# An antibody Fv against a Pseudomonas helix-turn-helix regulator

The target was a helix-turn-helix transcriptional regulator from Pseudomonas: MSDYLLDFVKVSQKICLSRYTIYRLINDETFPKPRKIGKASRWINSEIEAWMKNLPAASADAQDYKAADL

The starting Fv was: VH: EVQLQQSGAELVRPGASVKLSCTASGFTISNYYFHWVKQRPEQGLEWIGRIDTEDGSTRYAPKFQDKATITADTSSNTAYLQLSSLTSEDTAVYYCTRSTVVSMTMLDYWGQGTTLTVSS VL: DIQMTQTTSSLSASLGDRVTISCRASQDTGYLRNWYQQKPDGTVKLLIYYANRLGSGVPSRFSGSGSGTDYSLTISNLEQEDIATYFCQQFYDRLWTFGGGTKVEIK

Co-folded model of the target and the binder:
Amino acid sequence: MSDYLLDFVKVSQKICLSRYTIYRLINDETFPKPRKIGKASRWINSEIEAWMKNLPAASADAQDYKAADL
Amino acid sequence: EVQLQQSGAELVRPGASVKLSCTASGFTISNYYFHWVKQRPEQGLEWIGRIDTEDGSTRYAPKFQDKATITADTSSNTAYLQLSSLTSEDTAVYYCTRSTVVSMTMLDYWGQGTTLTVSS
Amino acid sequence: DIQMTQTTSSLSASLGDRVTISCRASQDTGYLRNWYQQKPDGTVKLLIYYANRLGSGVPSRFSGSGSGTDYSLTISNLEQEDIATYFCQQFYDRLWTFGGGTKVEIK
């Protein structure tokens, strides 16, 4: 499967998390690092999917994720 | 293949400064956090700090804030650790390591370590 | 300050034994717990991440468990190549903190 880039809106839609939550994860350094193309930030789709696979099970309370958003 | 190649052993006098290097091959450092970790004889690992190679921003453990300076040069694919005002407490092996692009919290590849000896 | 304590600094076991290494954090900081293996030659490798997930290429005889302040690494069937020092590590409030290490030897 070929990989592809996502902008912020597409990332938010894909993982179903709010802008506020995603910025919190980025600030806490617990979210995939984007690639910069000029001023634009882009995420590699396969890296977002790998990040999703590493999320804790629904019964876990992950301090870094603020479990209410899962 | 991913490799982190560190500079060779250093023997320095107290009061001097030293700059250790870590050159990456098999990947481009611009998309990673690079970390430095200290290990004294008979002691555990101590995280010194990390650099975001995209914008050059750094974060240090409080103990190292006035001791260490971490830099990177993306054109040479190399990260650096500078240690100042050396004392015998700085005698240790220093590792460079990187965070993964998927999780910035885990350290997935480590250099071979550089031995620094500060002779009194 | 978050401290990570591995109360056992050294242990000896026989080939084939089940070995468990403990790590305690001074407070409950979540599940971002990792384990690293340092071979006698100084080579360091990520073994376990997020408390219980295997790193790339890590044999299934390694496992991690725990929650709250108490975490452990288990080697279900000790092999000669598992002679090493094992470090727990956590990420909290943008700091990486390591335990003191547990050296595993073959008796």

The site lay between target Asn27 and Leu70, spanning helix, strand and loop. Antibody residues are labelled heavy or light and numbered sequentially along each chain. All structures and outcomes were computed rather than measured. Each candidate was built on the best design so far and compared with it.

## Heavy CDR3 and the surrounding loops

The starting Fv had no reliable pose, so its contacts were unknown. The first candidate changed heavy Asn31 to Ala, heavy Val102 to Glu, light Tyr50 to Ser and light Arg94 to Thr. Introducing these swaps was predicted to lower binding. No dependable pose emerged to explain why.

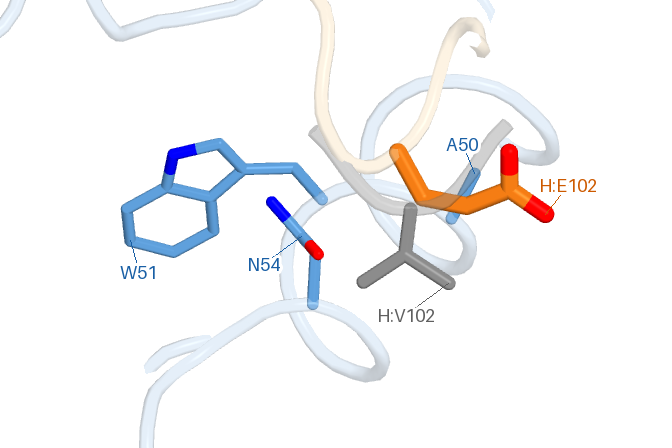
Heavy Val102 to Glu near target Ala50, Trp51 and Asn54, with the old binder overlaid on the new pose (old side chain gray, new orange, target blue). These views use one predicted model apiece and draw its polar contacts as dashes; the text goes by what most predictions agree on, which may be fewer bonds.

Next came heavy Met104 to Glu, light Thr29 to Leu, light Tyr50 to Arg and light Arg53 to Glu. By the model's reckoning, this was a weaker binder, and its placement remained uncertain.

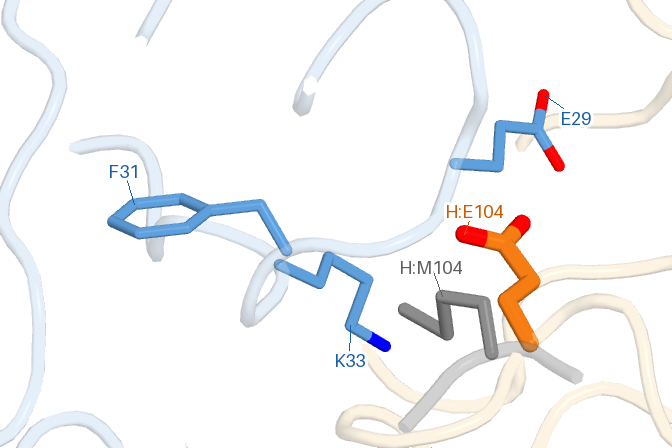
Heavy Met104 to Glu, with target Glu29, Phe31 and Lys33.

Heavy Met104 to Asp was then tried alone. It was likely a poorer binder, again without a settled pose. Acid at this position may have been unwelcome, but no contacts could confirm that.

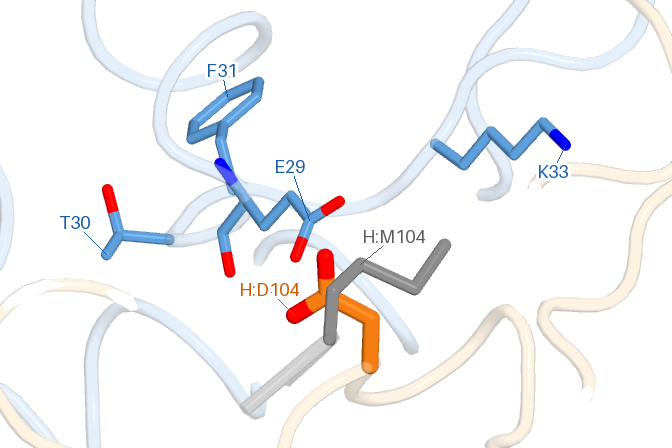
Heavy Met104 to Asp, with target Glu29, Thr30, Phe31 and Lys33.

Another candidate combined heavy Glu54 to Asp, heavy Ser103 to Ile, heavy Met104 to Pro and light Tyr92 to Lys. These swaps were predicted to raise binding and were carried forward. A pose now appeared: heavy Asp54 formed a salt bridge with target Lys33, heavy Ile103 lay against target Asn54, and heavy Pro104 met target Glu29 and Phe31. Light Lys92 made no lasting contact. Proline may have stiffened the loop, and nearby target Glu29 could have repelled the earlier acids, but no swap could be credited alone.

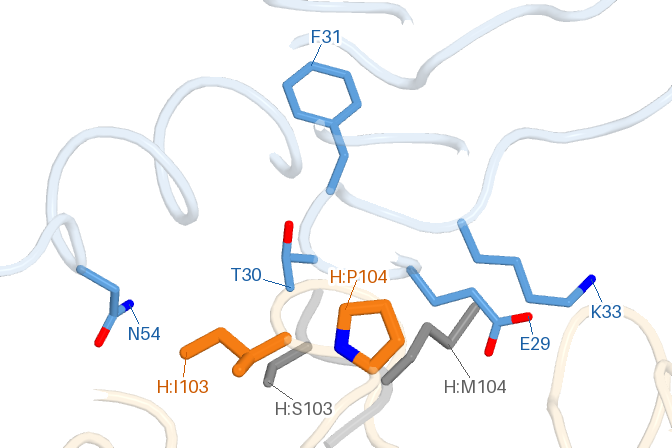
Heavy Met104 to Pro and Ser103 to Ile, with target Glu29, Phe31, Lys33 and Asn54.

## The light-chain side

Light Leu32, which rested on target Thr30, was changed to Tyr. The model rated this as good a binder as the best design so far, and leucine stayed. The pose shifted, but tyrosine still met Thr30, suggesting that either bulky side chain could serve.

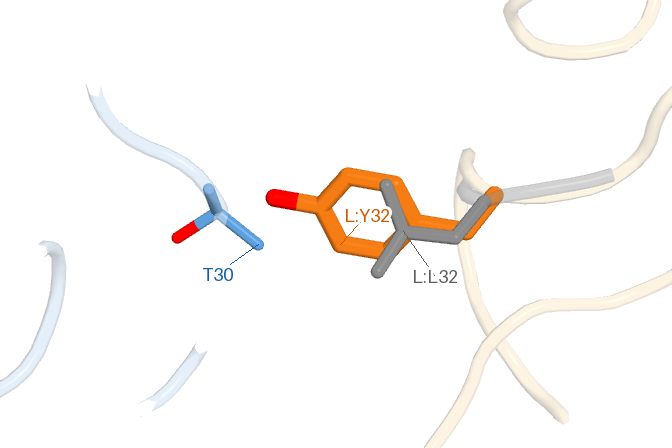
Light Leu32 to Tyr, with target Thr30.

Light Arg33 to Ile altered a residue with no consistent target contact. This was likely a better binder, and the swap was kept. Isoleucine made no steady contact either, but the pose moved. Heavy Tyr33 gained packing with target Glu29, while heavy Thr100 and the heavy Val101 backbone engaged target Leu70, although some packing on target Asn54 and Tyr65 was lost. The benefit was presumably indirect, perhaps through the arrangement of the loops.

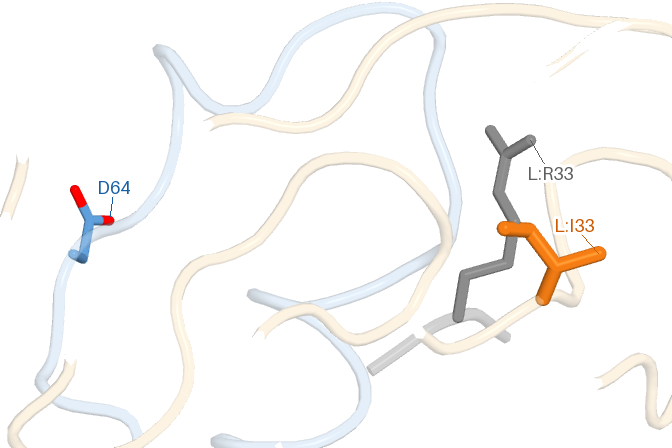
Light Arg33 to Ile, with target Asp64.

Four light-chain swaps followed: Arg53 to Lys, Gly55 to His, Asp93 to Asn and Arg94 to Tyr. Light Arg53 had hydrogen-bonded to target Asn54 and Leu55, and light Arg94 to target Asn27. Light Gly55 had grazed target Ala67, and light Asp93 had no steady partner.

The set was predicted to raise binding and was adopted. Light Lys53 kept the bond to the target Leu55 backbone, light His55 packed against target Ala67, and light Asn93 brushed target Asp28. Light Tyr94 covered target Asp28 and Glu29, hydrogen-bonding to the latter. The two new rings plausibly filled out the interface, though their contributions were not separated.

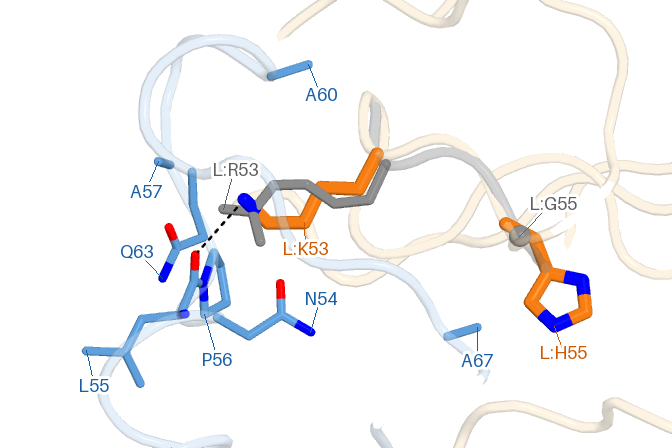
Light Arg53 to Lys and Gly55 to His, with target Asn54, Leu55, Pro56 and Ala67.

## Contacts around target Lys33 and the C-terminal tail

One candidate changed heavy Asn31 to Asp, heavy Tyr32 to Glu, heavy Met106 to Glu and light Asn52 to Ser. The first two had skimmed target Lys33, and heavy Met106 had touched target Leu70. Light Asn52 had hydrogen-bonded to the backbone of target Ala57 and Ala58. By the model's reckoning, this was a far weaker binder, with no reliable pose. Charge beside a leucine and a shortened hydrogen-bonding side chain were both possible causes.

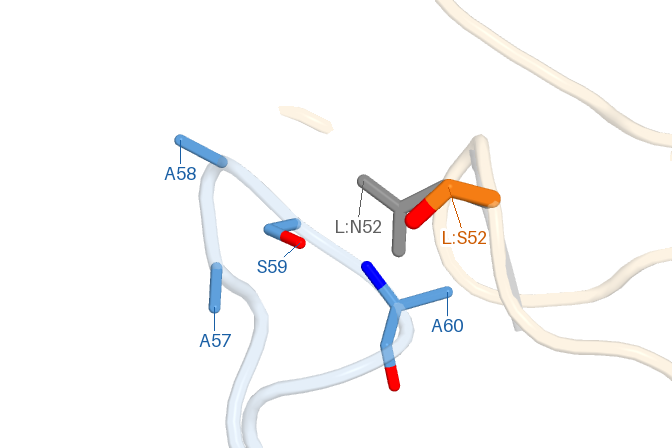
Light Asn52 to Ser, overlaid on the earlier pose, with target Ala57, Ala58, Ser59 and Ala60.

The next combined heavy Tyr33 to Phe, heavy Val101 to Ser, light Tyr94 to Ser and light Leu95 to Pro. Heavy Tyr33 had packed against target Glu29 and Lys33, and heavy Val101 had made backbone hydrogen bonds with target Lys33 and Leu70. Light Tyr94 had covered target Asp28 and Glu29, while light Leu95 had no regular contact.

This was likely a much poorer binder. Heavy Phe33 kept its packing, but light Ser94 lost its contacts, and heavy Ser101 and Val102 both let go of target Leu70. Loosening two separate patches probably explained the large drop.

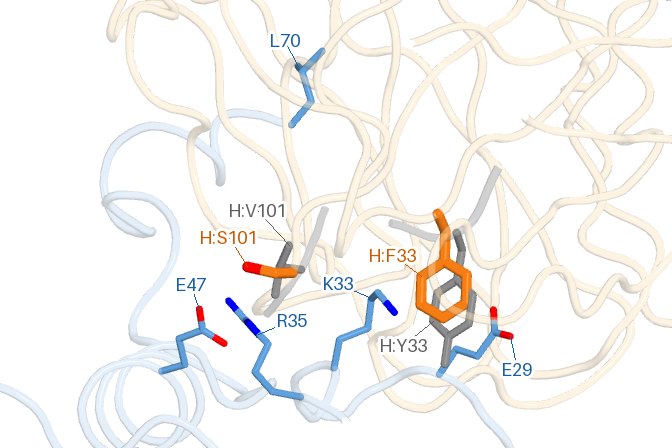
Heavy Val101 to Ser and Tyr33 to Phe, with target Glu29, Lys33 and Leu70.

Heavy Thr100 to Ser removed one methyl group from a residue touching target Leu70. Introducing it was predicted to lower binding sharply. Serine made no steady contact, and the heavy Val101 bond to Leu70 vanished, along with heavy Val102 packing on target Trp51 and the heavy Asp55 salt bridge to target Lys36. The branched threonine apparently helped seat the whole loop.

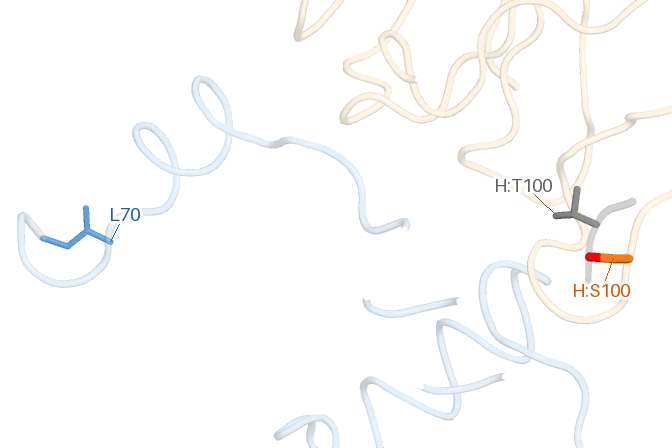
Heavy Thr100 to Ser, with target Leu70.

Light Tyr50, which lay across target Asn54, Leu55 and Pro56, was changed to Met. The model judged this a far weaker binder. Methionine missed Leu55, the pose shifted, and heavy Val101 and Val102 lost their backbone bonds to target Leu70. A flat ring probably braced this surface better than a flexible chain.

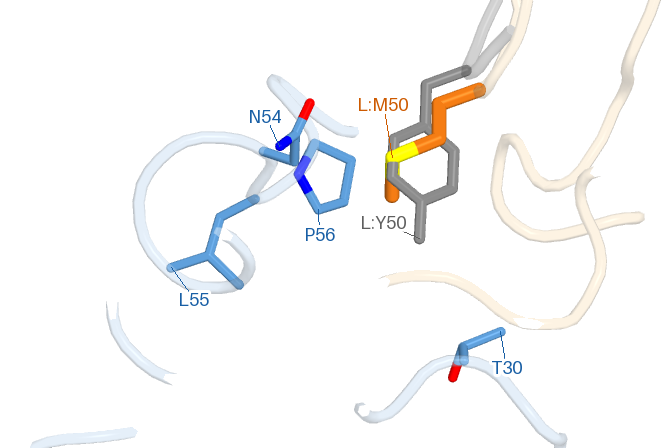
Light Tyr50 to Met, with target Asn54, Leu55 and Pro56.

Heavy Tyr33 to Phe was then tested alone, against target Glu29 and Lys33. It was likely a poorer binder. The ring kept both contacts, though light Lys53 lost its bond to target Leu55. The hydroxyl may have suited its charged surroundings, but the contacts did not show how. This swap alone fell short of the large drop seen when it had company.

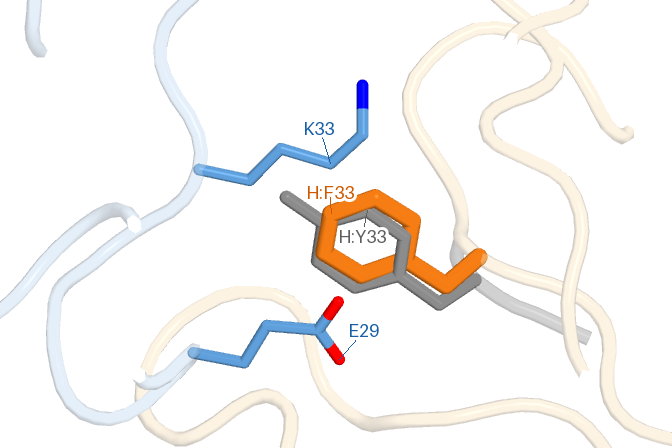
Heavy Tyr33 to Phe, with target Glu29 and Lys33.

## The heavy CDR3 tip and the polar rim

Four heavy-chain swaps came together: Tyr32 to Thr, Val101 to Asp, Ile103 to Met and Met106 to His. Heavy Tyr32 had grazed target Lys33, and the other three had all engaged target Leu70. Introducing them was predicted to lower binding greatly, and the pose became uncertain. More polar side chains may have suited that leucine poorly.

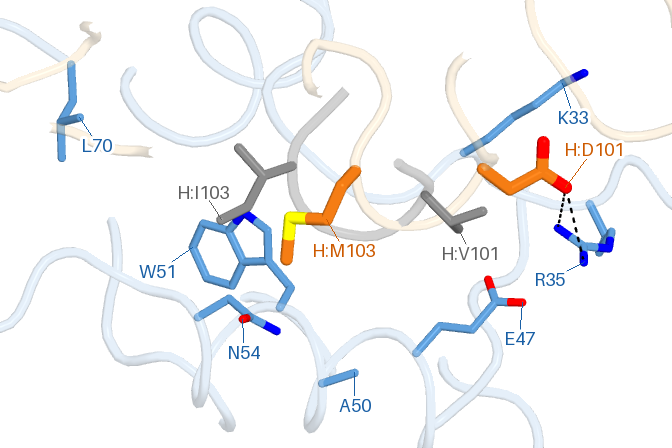
Heavy Val101 to Asp and Ile103 to Met, with target Lys33, Glu47, Asn54 and Leu70.

Another heavy-chain set comprised Tyr32 to Gln, Arg59 to Tyr, Val102 to Ile and Met106 to Gly. Besides the contacts of heavy Tyr32 and Met106, this touched on the heavy Arg59 salt bridge to target Glu29 and the fit of heavy Val102 against target Glu47, Ala50, Trp51 and Leu70. By the model's reckoning, it bound far more weakly and had no dependable pose. Lost charge pairing, crowding or a gap left by glycine could each have contributed.

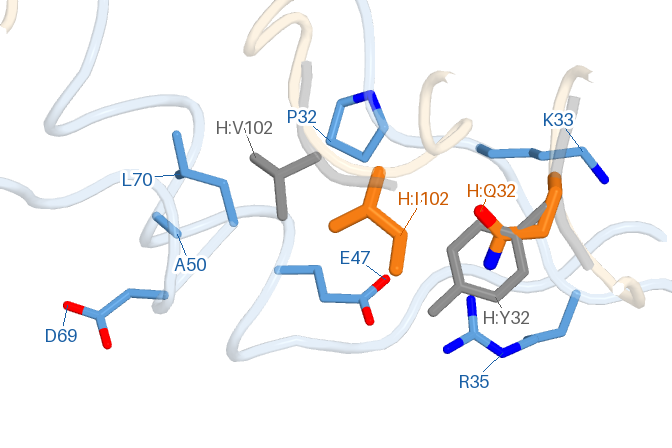
Heavy Val102 to Ile and Tyr32 to Gln, overlaid on the earlier pose, with target Lys33, Glu47, Ala50 and Leu70.

Heavy Asp52 to Ser was combined with light Asn52 to Gln, light Lys53 to Arg and light Leu54 to Phe. Heavy Asp52 had formed a salt bridge with target Lys33. Light Asn52 and Lys53 had bonded to the target backbone, while light Leu54 had no steady contact.

This was likely a much poorer binder. Heavy Ser52 only brushed target Lys33, light Gln52 lost the bonds to target Ala57 and Ala58, and the backbone pairing with target Leu70 disappeared. Light Arg53 added hydrogen bonds, but these seemingly could not offset the losses.

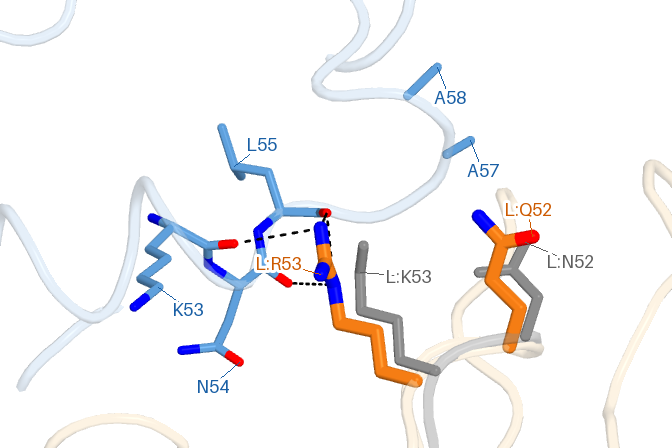
Light Lys53 to Arg and Asn52 to Gln, with the old binder overlaid on the new pose and target Asn54, Leu55, Ala57 and Ala58.

A further candidate changed heavy Tyr33 to Glu, heavy Arg50 to Ile, light Tyr31 to Thr and light Ser56 to Asp. Both heavy residues had met target Glu29, the arginine through a salt bridge. Light Tyr31 had rested on target Ala57 and Ala58, and light Ser56 on target Ala67. These swaps were predicted to lower binding steeply, leaving no trustworthy pose. Removing a positive charge and adding a negative one beside target Glu29 may have caused repulsion.

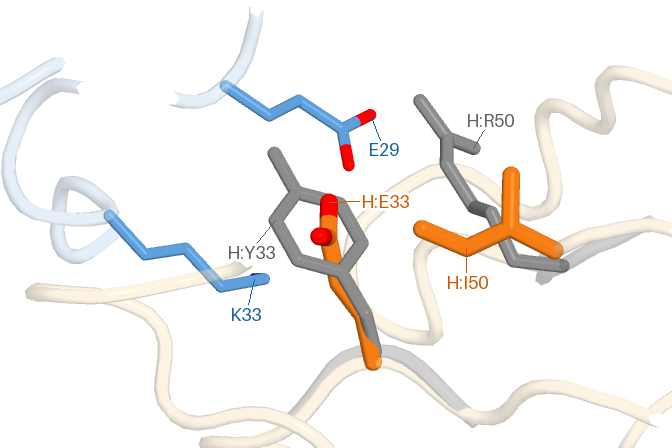
Heavy Tyr33 to Glu and Arg50 to Ile, overlaid on the earlier pose, with target Glu29 and Lys33.

Heavy Ser30 to Thr, at a position without steady contact, was joined by heavy Thr100 to Ser, heavy Ile103 to Lys and light Tyr94 to Arg. Heavy Thr100 and Ile103 had packed against target Leu70, and light Tyr94 against target Asp28 and Glu29. The model rated this a far weaker binder and could not place it confidently. Heavy Thr100 to Ser had been costly alone, so the role of the others remained unclear.

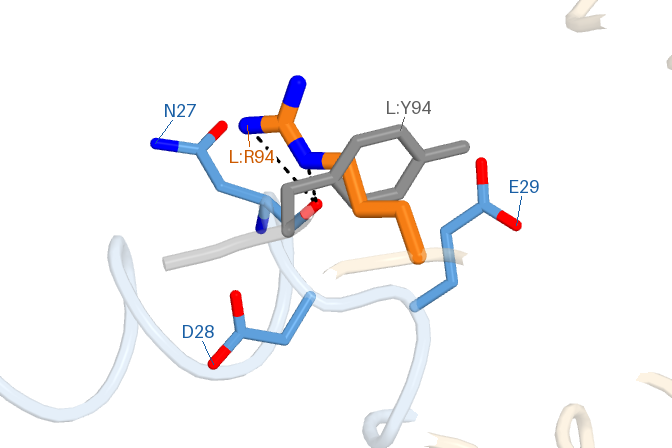
Light Tyr94 to Arg, with target Asn27, Asp28 and Glu29.

## The interface as a whole

The best design overall carried heavy Asp54, Ile103 and Pro104, with light Ile33, Lys53, His55, Lys92, Asn93 and Tyr94. It was predicted to bind far better than the start, with moderate confidence in the interface.

Its sequence was: VH: EVQLQQSGAELVRPGASVKLSCTASGFTISNYYFHWVKQRPEQGLEWIGRIDTDDGSTRYAPKFQDKATITADTSSNTAYLQLSSLTSEDTAVYYCTRSTVVIPTMLDYWGQGTTLTVSS VL: DIQMTQTTSSLSASLGDRVTISCRASQDTGYLINWYQQKPDGTVKLLIYYANKLHSGVPSRFSGSGSGTDYSLTISNLEQEDIATYFCQQFKNYLWTFGGGTKVEIK

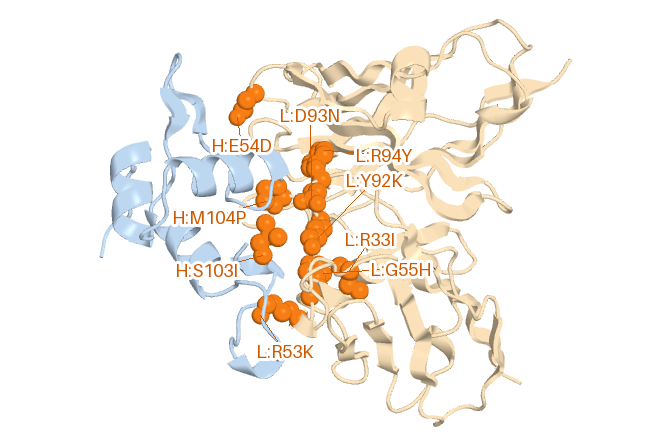
The final complex, with the target pale blue, the binder pale orange and side chains differing from the start as orange spheres.

The predictions favored a largely nonpolar heavy CDR3 around target Leu70, with branched Thr100, backbone bonds from Val101 and Val102, and packing from Ile103 and Met106. They also favored matched charges: heavy Arg50 and Arg59 facing target Glu29, and heavy Asp52, Asp54 and Asp55 facing target Lys33 and Lys36. Tyrosine was preferred at heavy 33 and light 50, and light Tyr94 and Asn52 supplied hydrogen bonds, though those two were never tested singly.

The changes to avoid, by these predictions, were trimming heavy Thr100, replacing heavy Tyr33 or light Tyr50, and putting acid at heavy 104. Less certainly, since the evidence came from combined swaps, they argued against breaking the salt bridges or placing charge beside target Leu70.